Mutating a nanobody against ArcA

The surface this nanobody covers on ArcA, the aerobic respiration control protein of Gammaproteobacteria, is made of short strands, the loops that join them and the tail of the chain. It is rich in acidic side chains. All structures and binding effects described here are computed, and none has been measured.

Target sequence: MTTSPNRFNPRELTIRARNLLSRTMNLGTVSEERRSVESYKFNGWELDINSRSLIGPDGEQYKLPRSEFRAMLHFCENPGKIQSRAELLKKMTGRELKPHDRTVDVTIRRIRKHFESTPDTPEIIATIHGEGYRFCGDLED

Starting nanobody: QVQLQESGGGLVQAGGSLRLSCAASGSPIYLYDTTWYRQAPGKQREWVATMRDRGRTYYASSVEGRFTLSRDNAKNTVYLQMNSLKPEDTAVYYCNLRRSIRQYWGQGTQVTVSS

Here is the predicted structure of the unmutated complex.
């Protein structure tokens, strides 16, 4: 029985071939990490960009409020990087962080609740004590 | 227009095996995430397993270790191999293809596991 990673995904092969042709004709660089992104997939979840939704492994769709979507998008674009509360607030709202502003912490808690609906999901967003938050999802190519 | 045909269901004794097929037409199946759901009479539809378009698989805890997904691109088909079947696996099994918010459903195939 074949499973990942031995199996070639034809969608991936098609995208890679298309990128090579575009690079040759335009003499530019197109990486797989920078190709036109429709979604980010991780740990059985999907962040769908056009609908601004999280889709769980069970197929349930959770439309995200603007702040949650912007935070998730930023996390997926910067996997493994520690994001300070100031950086996150700026991405979520465009505002600067003020003392006692709990907007980021509330937003992260709401995001985490989506992942908690699926008990087999590992920690997707980690708290880095004293520094902020980090996306720990296993992004799929 | 994408169309799906499930097949491979039937009656089997507990402990037995079946292989379900989800054959697609109208588009290459590898462009989609393929998900199997099941629904027993009087119960809500339940997620069973998903194969991502790139081949990564995920399974519900109730079936992990017993069910296995595979794909044959030449036949444009995703398979669900179901081993060590239990009476509680009895349900109509549905195949779903999804890309972003677009979804396509088959009509379902009945699996009945006798004790």
């Amino acid at each position: 029985m074949t499973t990942s990673p031995n199996r070639f995904n034809p969608r991936e092969l098609t995208i890679r071939a298309r990128n090579l042709l575009s690079r040759t004709m335009n003499l530019g660089t197109v990486s797989e990490e920078r190709r036109s992104v429709e979604s980010y997939k991780f740990n059985g979840w999907e962040l769908d960009i056009n609908s601004r939704s999280l889709i769980g492994p069970d197929g349930e769709q959770y439309k995200l409020p603007r702040s949650e979507f912007r935070a998730m998008l930023h996390f997926c674009e910067n996997p493994g990087k520690i994001q300070s509360r100031a950086e996150l607030l700026k991405k979520m709202t465009g505002r600067e962080l003020k003392p006692h502003d709990r907007t980021v912490d509330v937003t992260i808690r709401r995001i985490r609740k989506h992942f908690e609906s699926t008990p087999d999901t590992p920690e997707i967003i980690a708290t880095i004590h004293g520094e902020g938050y980090r996306f720990c999802g296993d992004l799929e190519d | 227009q994408v169309q799906l045909q499930e097949s491979g269901g039937g009656l089997v004794q507990a402990g037995g095996s079946l292989r379900l097929s989800c054959a697609a037409s109208g588009s290459p199946i590898y462009l989609y995430d393929t998900t199997w759901y099941r629904q027993a009479p009087g119960k809500q539809r339940e997620w069973v397993a998903t194969m991502r378009d790139r081949g990564r698989t995920y399974y519900a805890s109730s079936v992990e270790g017993r069910f296995t997904l595979s794909r044959d691109n030449a036949k444009n088909t995703v398979y669900l191999q179901m081993n060590s079947l239990k009476p509680e696996d009895t349900a109509v099994y549905y195949c779903n293809l999804r890309r972003s918010i677009r979804q396509y459903w088959g009509q379902g195939t009945q699996v009945t596991v006798s004790s």

Residues are numbered sequentially along each chain, without an antibody numbering scheme. In the starting model, the nanobody's D33 and D53 pair with target K41, while its arginines 52, 56, 98 and 99 pair with target E140, D138, E46 and E38. Framework residues Y37 and W47 lie over the target's P57–D58 turn. Each variant is built on, and compared with, the best design so far, called the baseline. Mutated positions always belong to the nanobody.

R52I, in CDR2, is expected to reduce affinity. The arginine forms a salt bridge with target E140, hydrogen-bonds to the backbone of G44 and W45, and lies close to the like charge of K41. An isoleucine side chain can make none of those polar bonds, which may be the cost, though the variant yields no reliable pose to inspect.

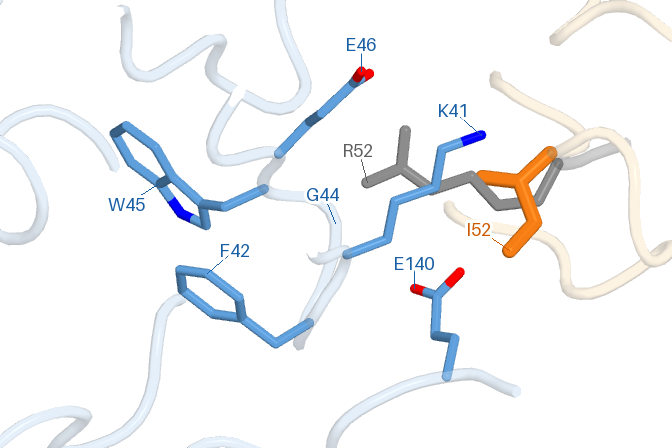
R52I overlaid on the baseline pose near target K41, G44, W45 and E140, with the old side chain gray, the new one orange and target residues blue. Only one of the repeated predictions is pictured each time, with dashes for its possible hydrogen bonds; the description keeps to bonds found in a majority of the models.

Y58L, also in CDR2, underperforms in silico. The tyrosine rests against target N43, G44 and E140, and hydrogen-bonds both to E140 and to the backbone of the other two. Leucine has neither the flat ring nor the hydroxyl, and both plausibly matter here. The variant cannot be placed with confidence, so the starting design remains the baseline.

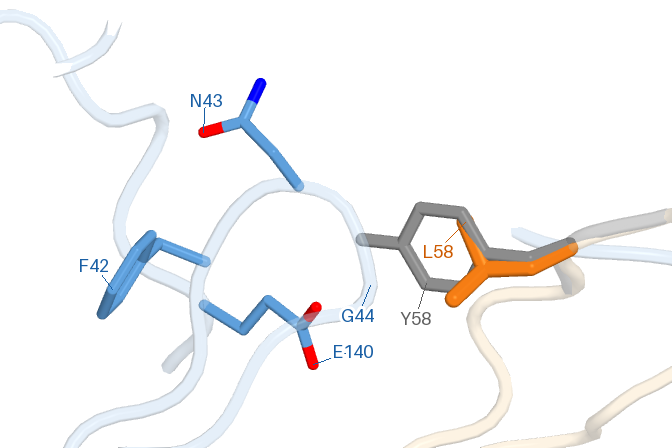
Y58L overlaid on the baseline pose near target N43, G44 and E140.

Y30R, in CDR1, leaves predicted affinity about the same. The pose shifts, but neither side chain keeps a lasting contact with the target. An extra positive charge seems to offer little without a partner, and the mutation is not kept.

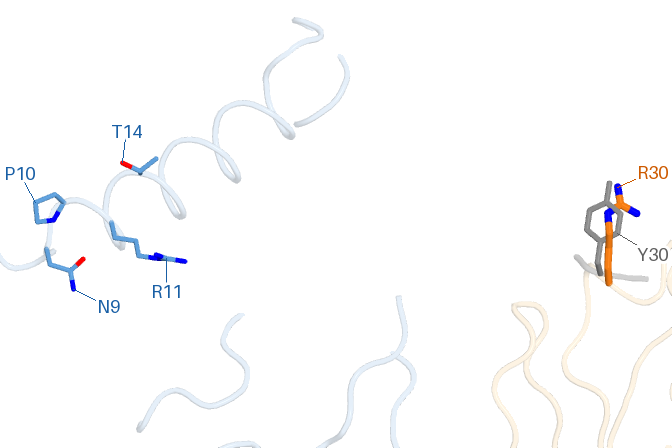
Y30R with target N9, P10, R11 and T14.

T50I, in CDR2, gives a large predicted gain. Threonine only grazes target P57, whereas isoleucine packs against it. A proline ring is a nonpolar surface, so covering it with a larger hydrocarbon side chain is the likely benefit. The pose adjusts and the nanobody's W47 loses its hydrogen bond to the P57 backbone, apparently an affordable price. This variant becomes the baseline.

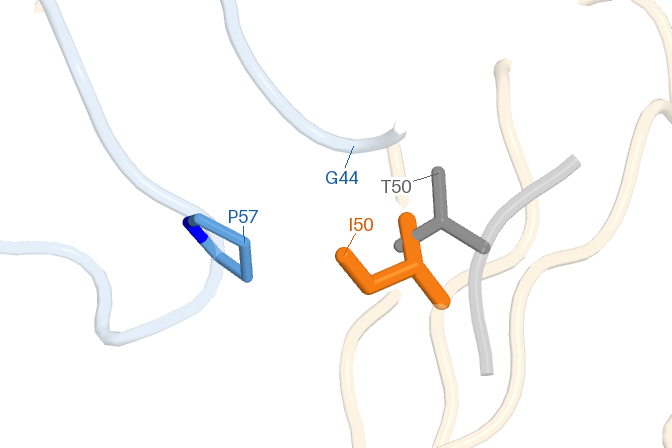
T50I with target G44 and P57.

With R52E, predicted affinity is far lower. The arginine's salt bridge to target E140 and its bond to the W45 backbone disappear, and the nanobody adopts a different pose in which the glutamate merely brushes target I82. In the old pose it would have set a negative charge near E140, and that repulsion may drive the move.

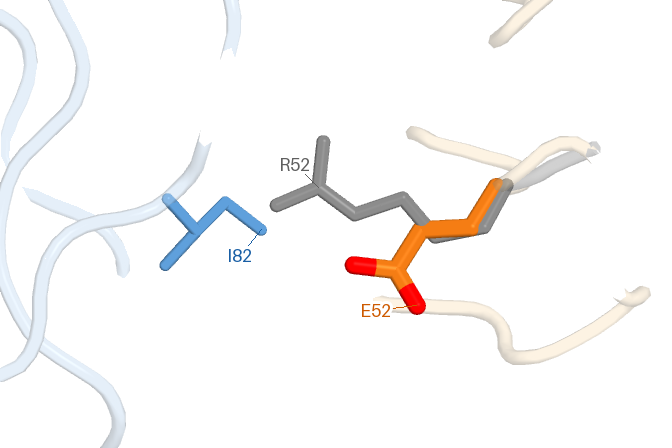
R52E with target I82, the previous binder overlaid on the new pose.

R54G, in CDR2, is predicted to be very harmful. The arginine hydrogen-bonds to the backbone of target D141, while glycine holds no contact. That bond alone seems too little to explain so large a drop. Losing a positive charge near the acidic tail, or making the loop more flexible, could contribute.

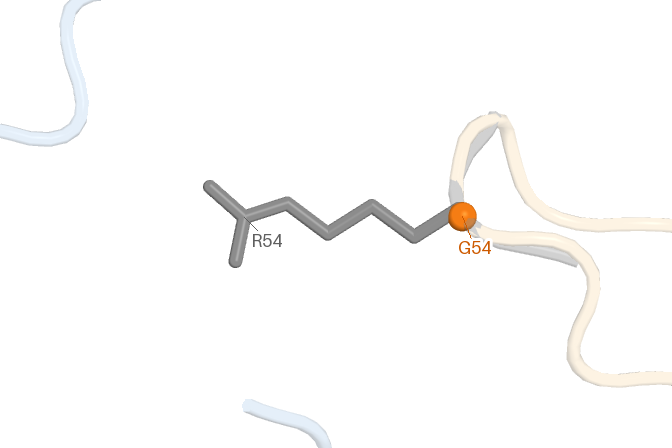
R54G, the previous binder overlaid on the new pose, with no target residue near enough to draw.

I50P+S100V underperforms badly in silico and has no dependable pose. In the baseline, I50 covers target P57, and S100 in CDR3 hydrogen-bonds to target D48. Proline can distort the backbone, and valine lacks serine's hydroxyl. Either could be responsible, and the pair does not separate them.

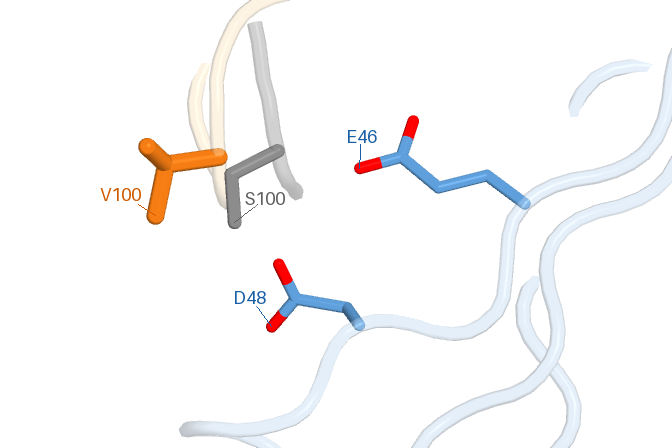
S100V overlaid on the baseline pose near target E46 and D48.

R52T is expected to enhance affinity. The salt bridge with target E140 and the bond to the W45 backbone go, but threonine hydrogen-bonds to E140 and packs against it. The pose shifts, and the nanobody's Y58 stops packing on E140. Threonine probably succeeds by keeping a polar link to E140 without placing a positive charge beside target K41. Neither isoleucine, tried on the starting design, nor glutamate offers that combination. R52T joins T50I in the baseline.

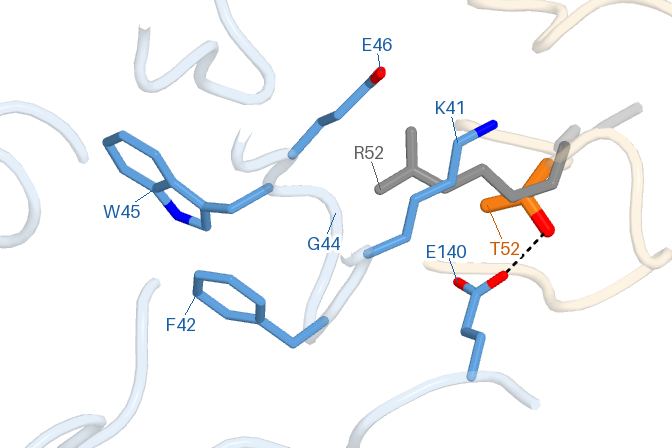
R52T with target K41, G44, W45 and E140.

D53R, in CDR2, brings a large predicted loss. The aspartate forms a salt bridge with target K41, and the variant has no trustworthy pose. Reversing the charge presumably turns attraction into repulsion: however acidic the wider surface, the local partner here is a lysine.

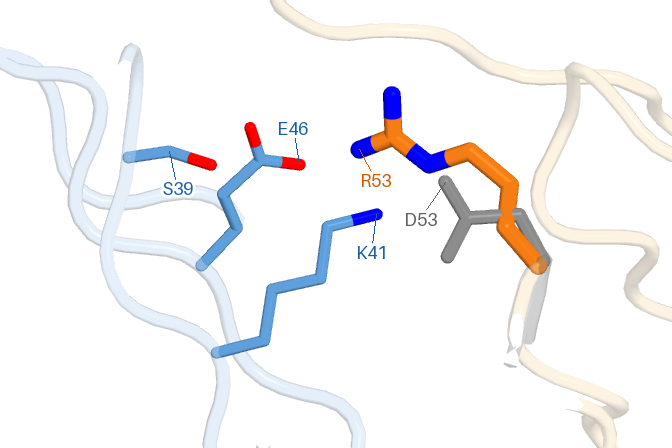
D53R with target S39, K41 and E46.

Y58W+R99G is expected to reduce affinity sharply, and its placement on the target is uncertain. Y58 sits against target N43 and G44 and hydrogen-bonds to E140 and the N43 backbone. R99, in CDR3, has no persistent contact in this baseline. Tryptophan is bulkier than tyrosine and, like leucine, lacks the hydroxyl, but glycine could also loosen CDR3, so the loss cannot be assigned to one mutation.

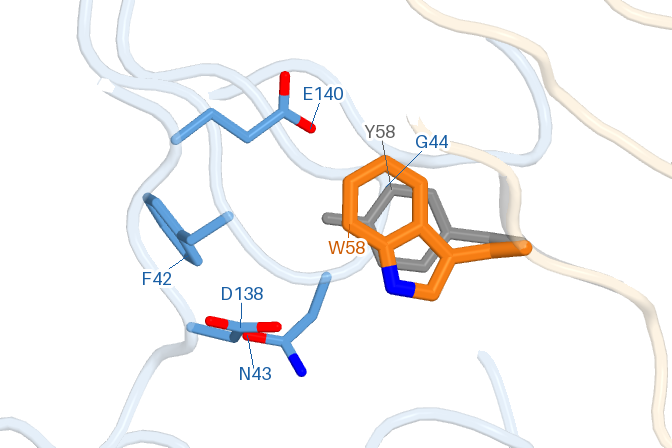
Y58W overlaid on the baseline pose near target N43, G44, D138 and E140.

For L31I+T35R, both in CDR1, predicted affinity is higher. Position 31 has no stable contact before or after. T35 only skims target P57, while the longer arginine reaches the backbone of target G56 and hydrogen-bonds to it. Elsewhere, the nanobody's T52 now packs on K41, its R54 bonds to S39 and its Y58 packs on E140 again. Against that, W47 stops packing on target D58 and R98 loses its salt bridge with target E46. The contacts make T35R the likelier contributor, but neither mutation is tested alone. Both enter the baseline.

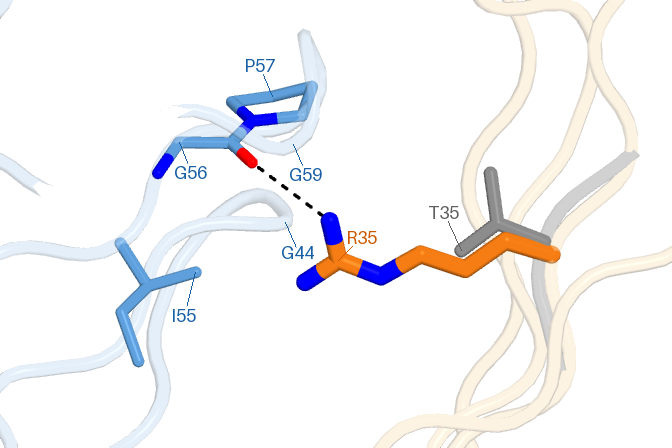
T35R with target I55, G56, P57 and G59, the previous binder overlaid on the new pose.

R54D lowers predicted affinity a great deal. In this baseline the arginine hydrogen-bonds to the side chain of target S39 and the backbone of S39 and E140, and packs on K41 despite their like charges. Aspartate keeps none of this and sits near the negative E140, which probably repels it. As the pose shifts, the nanobody's T52 leaves K41 and its Y58 loses the bond to N43. New bonds from its R56 to the backbone of D138 and L139 do not compensate.

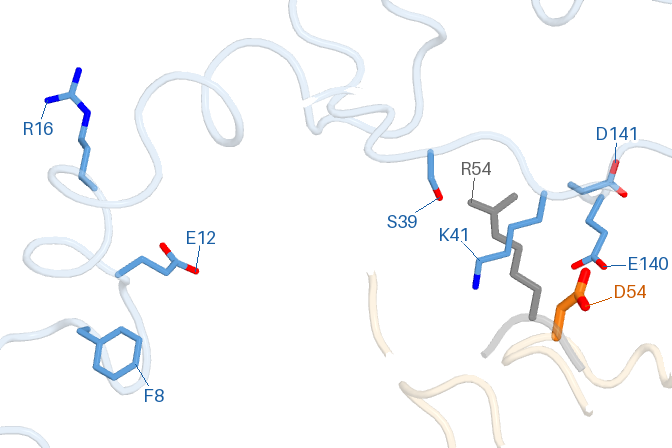
R54D with target residues including S39, K41, E140 and D141.

Y30S+R98L is predicted to be harmful. Position 30 again holds no contact. R98, in CDR3, packs on target I55 and hydrogen-bonds to the G59 backbone, whereas leucine makes only glancing contact with E46 and I55. The nanobody's Q103 picks up a bond to G59. Since Y30R changed little, R98L is the more likely cause, though this variant does not isolate it.

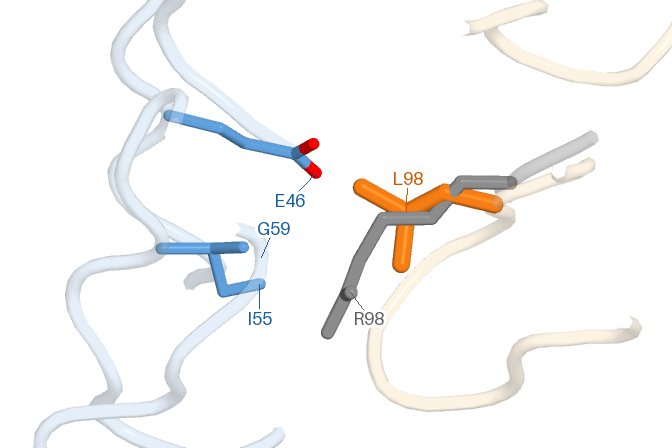
R98L with target E46, I55 and G59.

R54Q results in a predicted loss. The arginine's contacts with target S39, K41 and E140 give way to a hydrogen bond with the D141 backbone, and the nanobody's Y58 no longer packs on E140 in the shifted pose. The penalty is milder than with glycine or aspartate. This suggests that a long, neutral hydrogen-bond donor can do part of arginine's job, but that its reach and charge matter too.

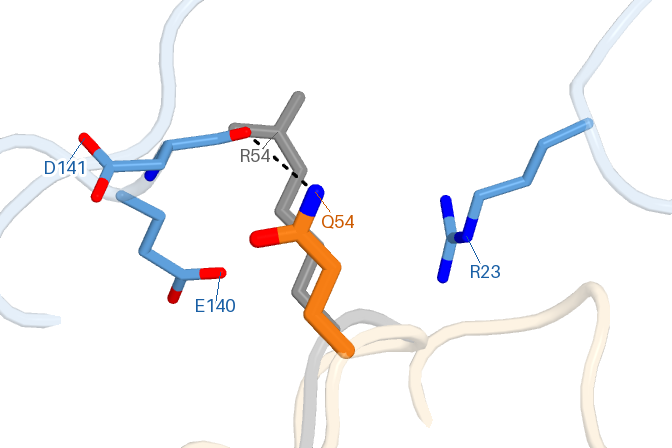
R54Q with target R23, E140 and D141, the previous binder overlaid on the new pose.

I50T, which restores the starting residue, underperforms in silico. Threonine trades packing on target P57 for a hydrogen bond to its backbone, and the pose shifts. The nanobody's R35 gains contacts with P57 and G59, its Y37 swaps backbone bonds with P57 and G59 for one with D58, and its W47 leaves T118. Position 50 has now been compared in both directions, and nonpolar cover for the proline appears to be worth more than a polar bond.

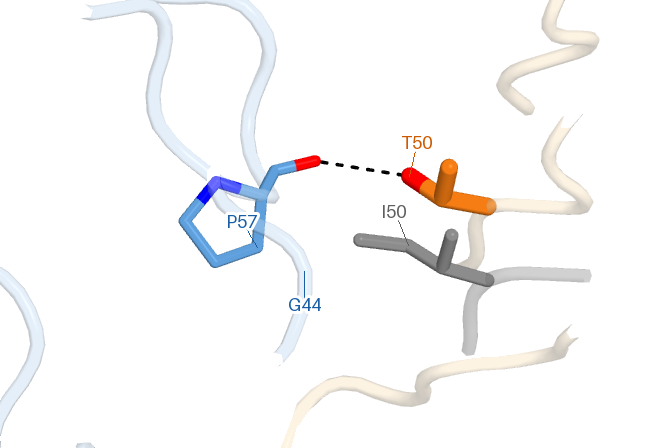
I50T with target G44 and P57.

R98I is expected to reduce affinity greatly. Isoleucine still packs on target I55 but cannot bond to the G59 backbone as arginine does. The nanobody's Q103 again takes up that bond, and its T52 loses contact with target K41. Together with the leucine variant, this suggests that hydrophobic contact cannot replace arginine's charged, hydrogen-bonding tip. The contacts do not clearly explain why this variant fares worse than that one.

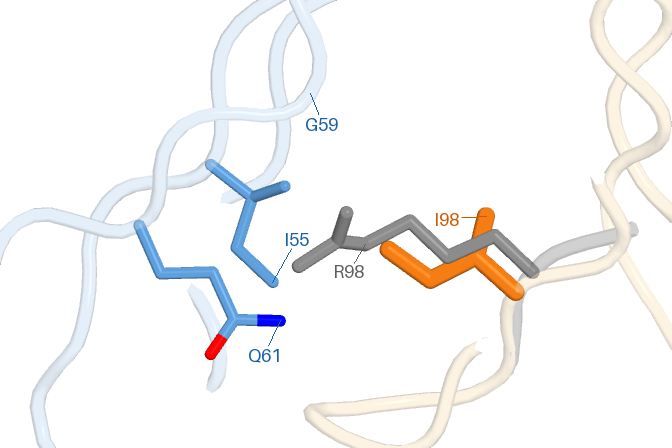
R98I with target I55, G59 and Q61.

The best design overall carries L31I+T35R+T50I+R52T. It has a confidently modelled interface and far outperforms the starting nanobody in silico.

Final nanobody: QVQLQESGGGLVQAGGSLRLSCAASGSPIYIYDTRWYRQAPGKQREWVAIMTDRGRTYYASSVEGRFTLSRDNAKNTVYLQMNSLKPEDTAVYYCNLRRSIRQYWGQGTQVTVSS

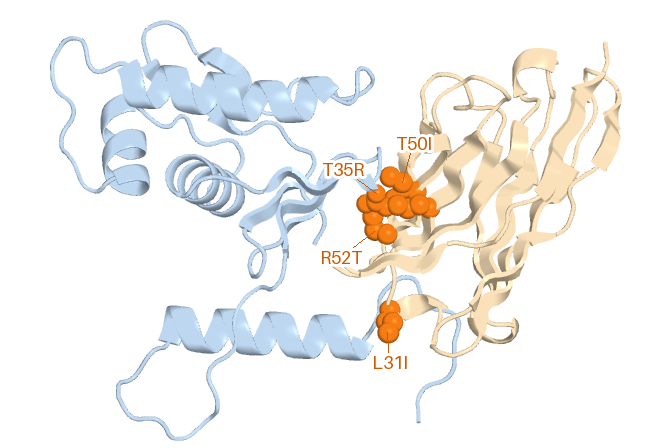
The final complex, with the target pale blue, the nanobody pale orange and side chains that differ from the start as orange spheres.

Against this target, the predictions favor nonpolar cover for P57, supplied by the nanobody's I50 alongside W47, and hydrogen-bond donors for the neighboring backbone, supplied by R35, Y37 and R98. Around target K41 and E140, they favor a small hydroxyl side chain at nanobody position 52, an acid at 53, arginine at 54 and tyrosine at 58. The final model also pairs the nanobody's D33 with K41, R56 with D138, S61 with D120, R99 with E38 and S100 with D48, although no variant tests these individually. Position 30 appears to contribute little.

The predictions argue against acids at 52 or 54, near the target's acidic tail, and against a positive charge at 53, facing K41. They also disfavor glycine at 54 and purely aliphatic side chains at 52, 58 or 98, where polar groups bond to the target. What they reward is matching each side chain to its immediate partner, with hydrophobic bulk directed at the proline.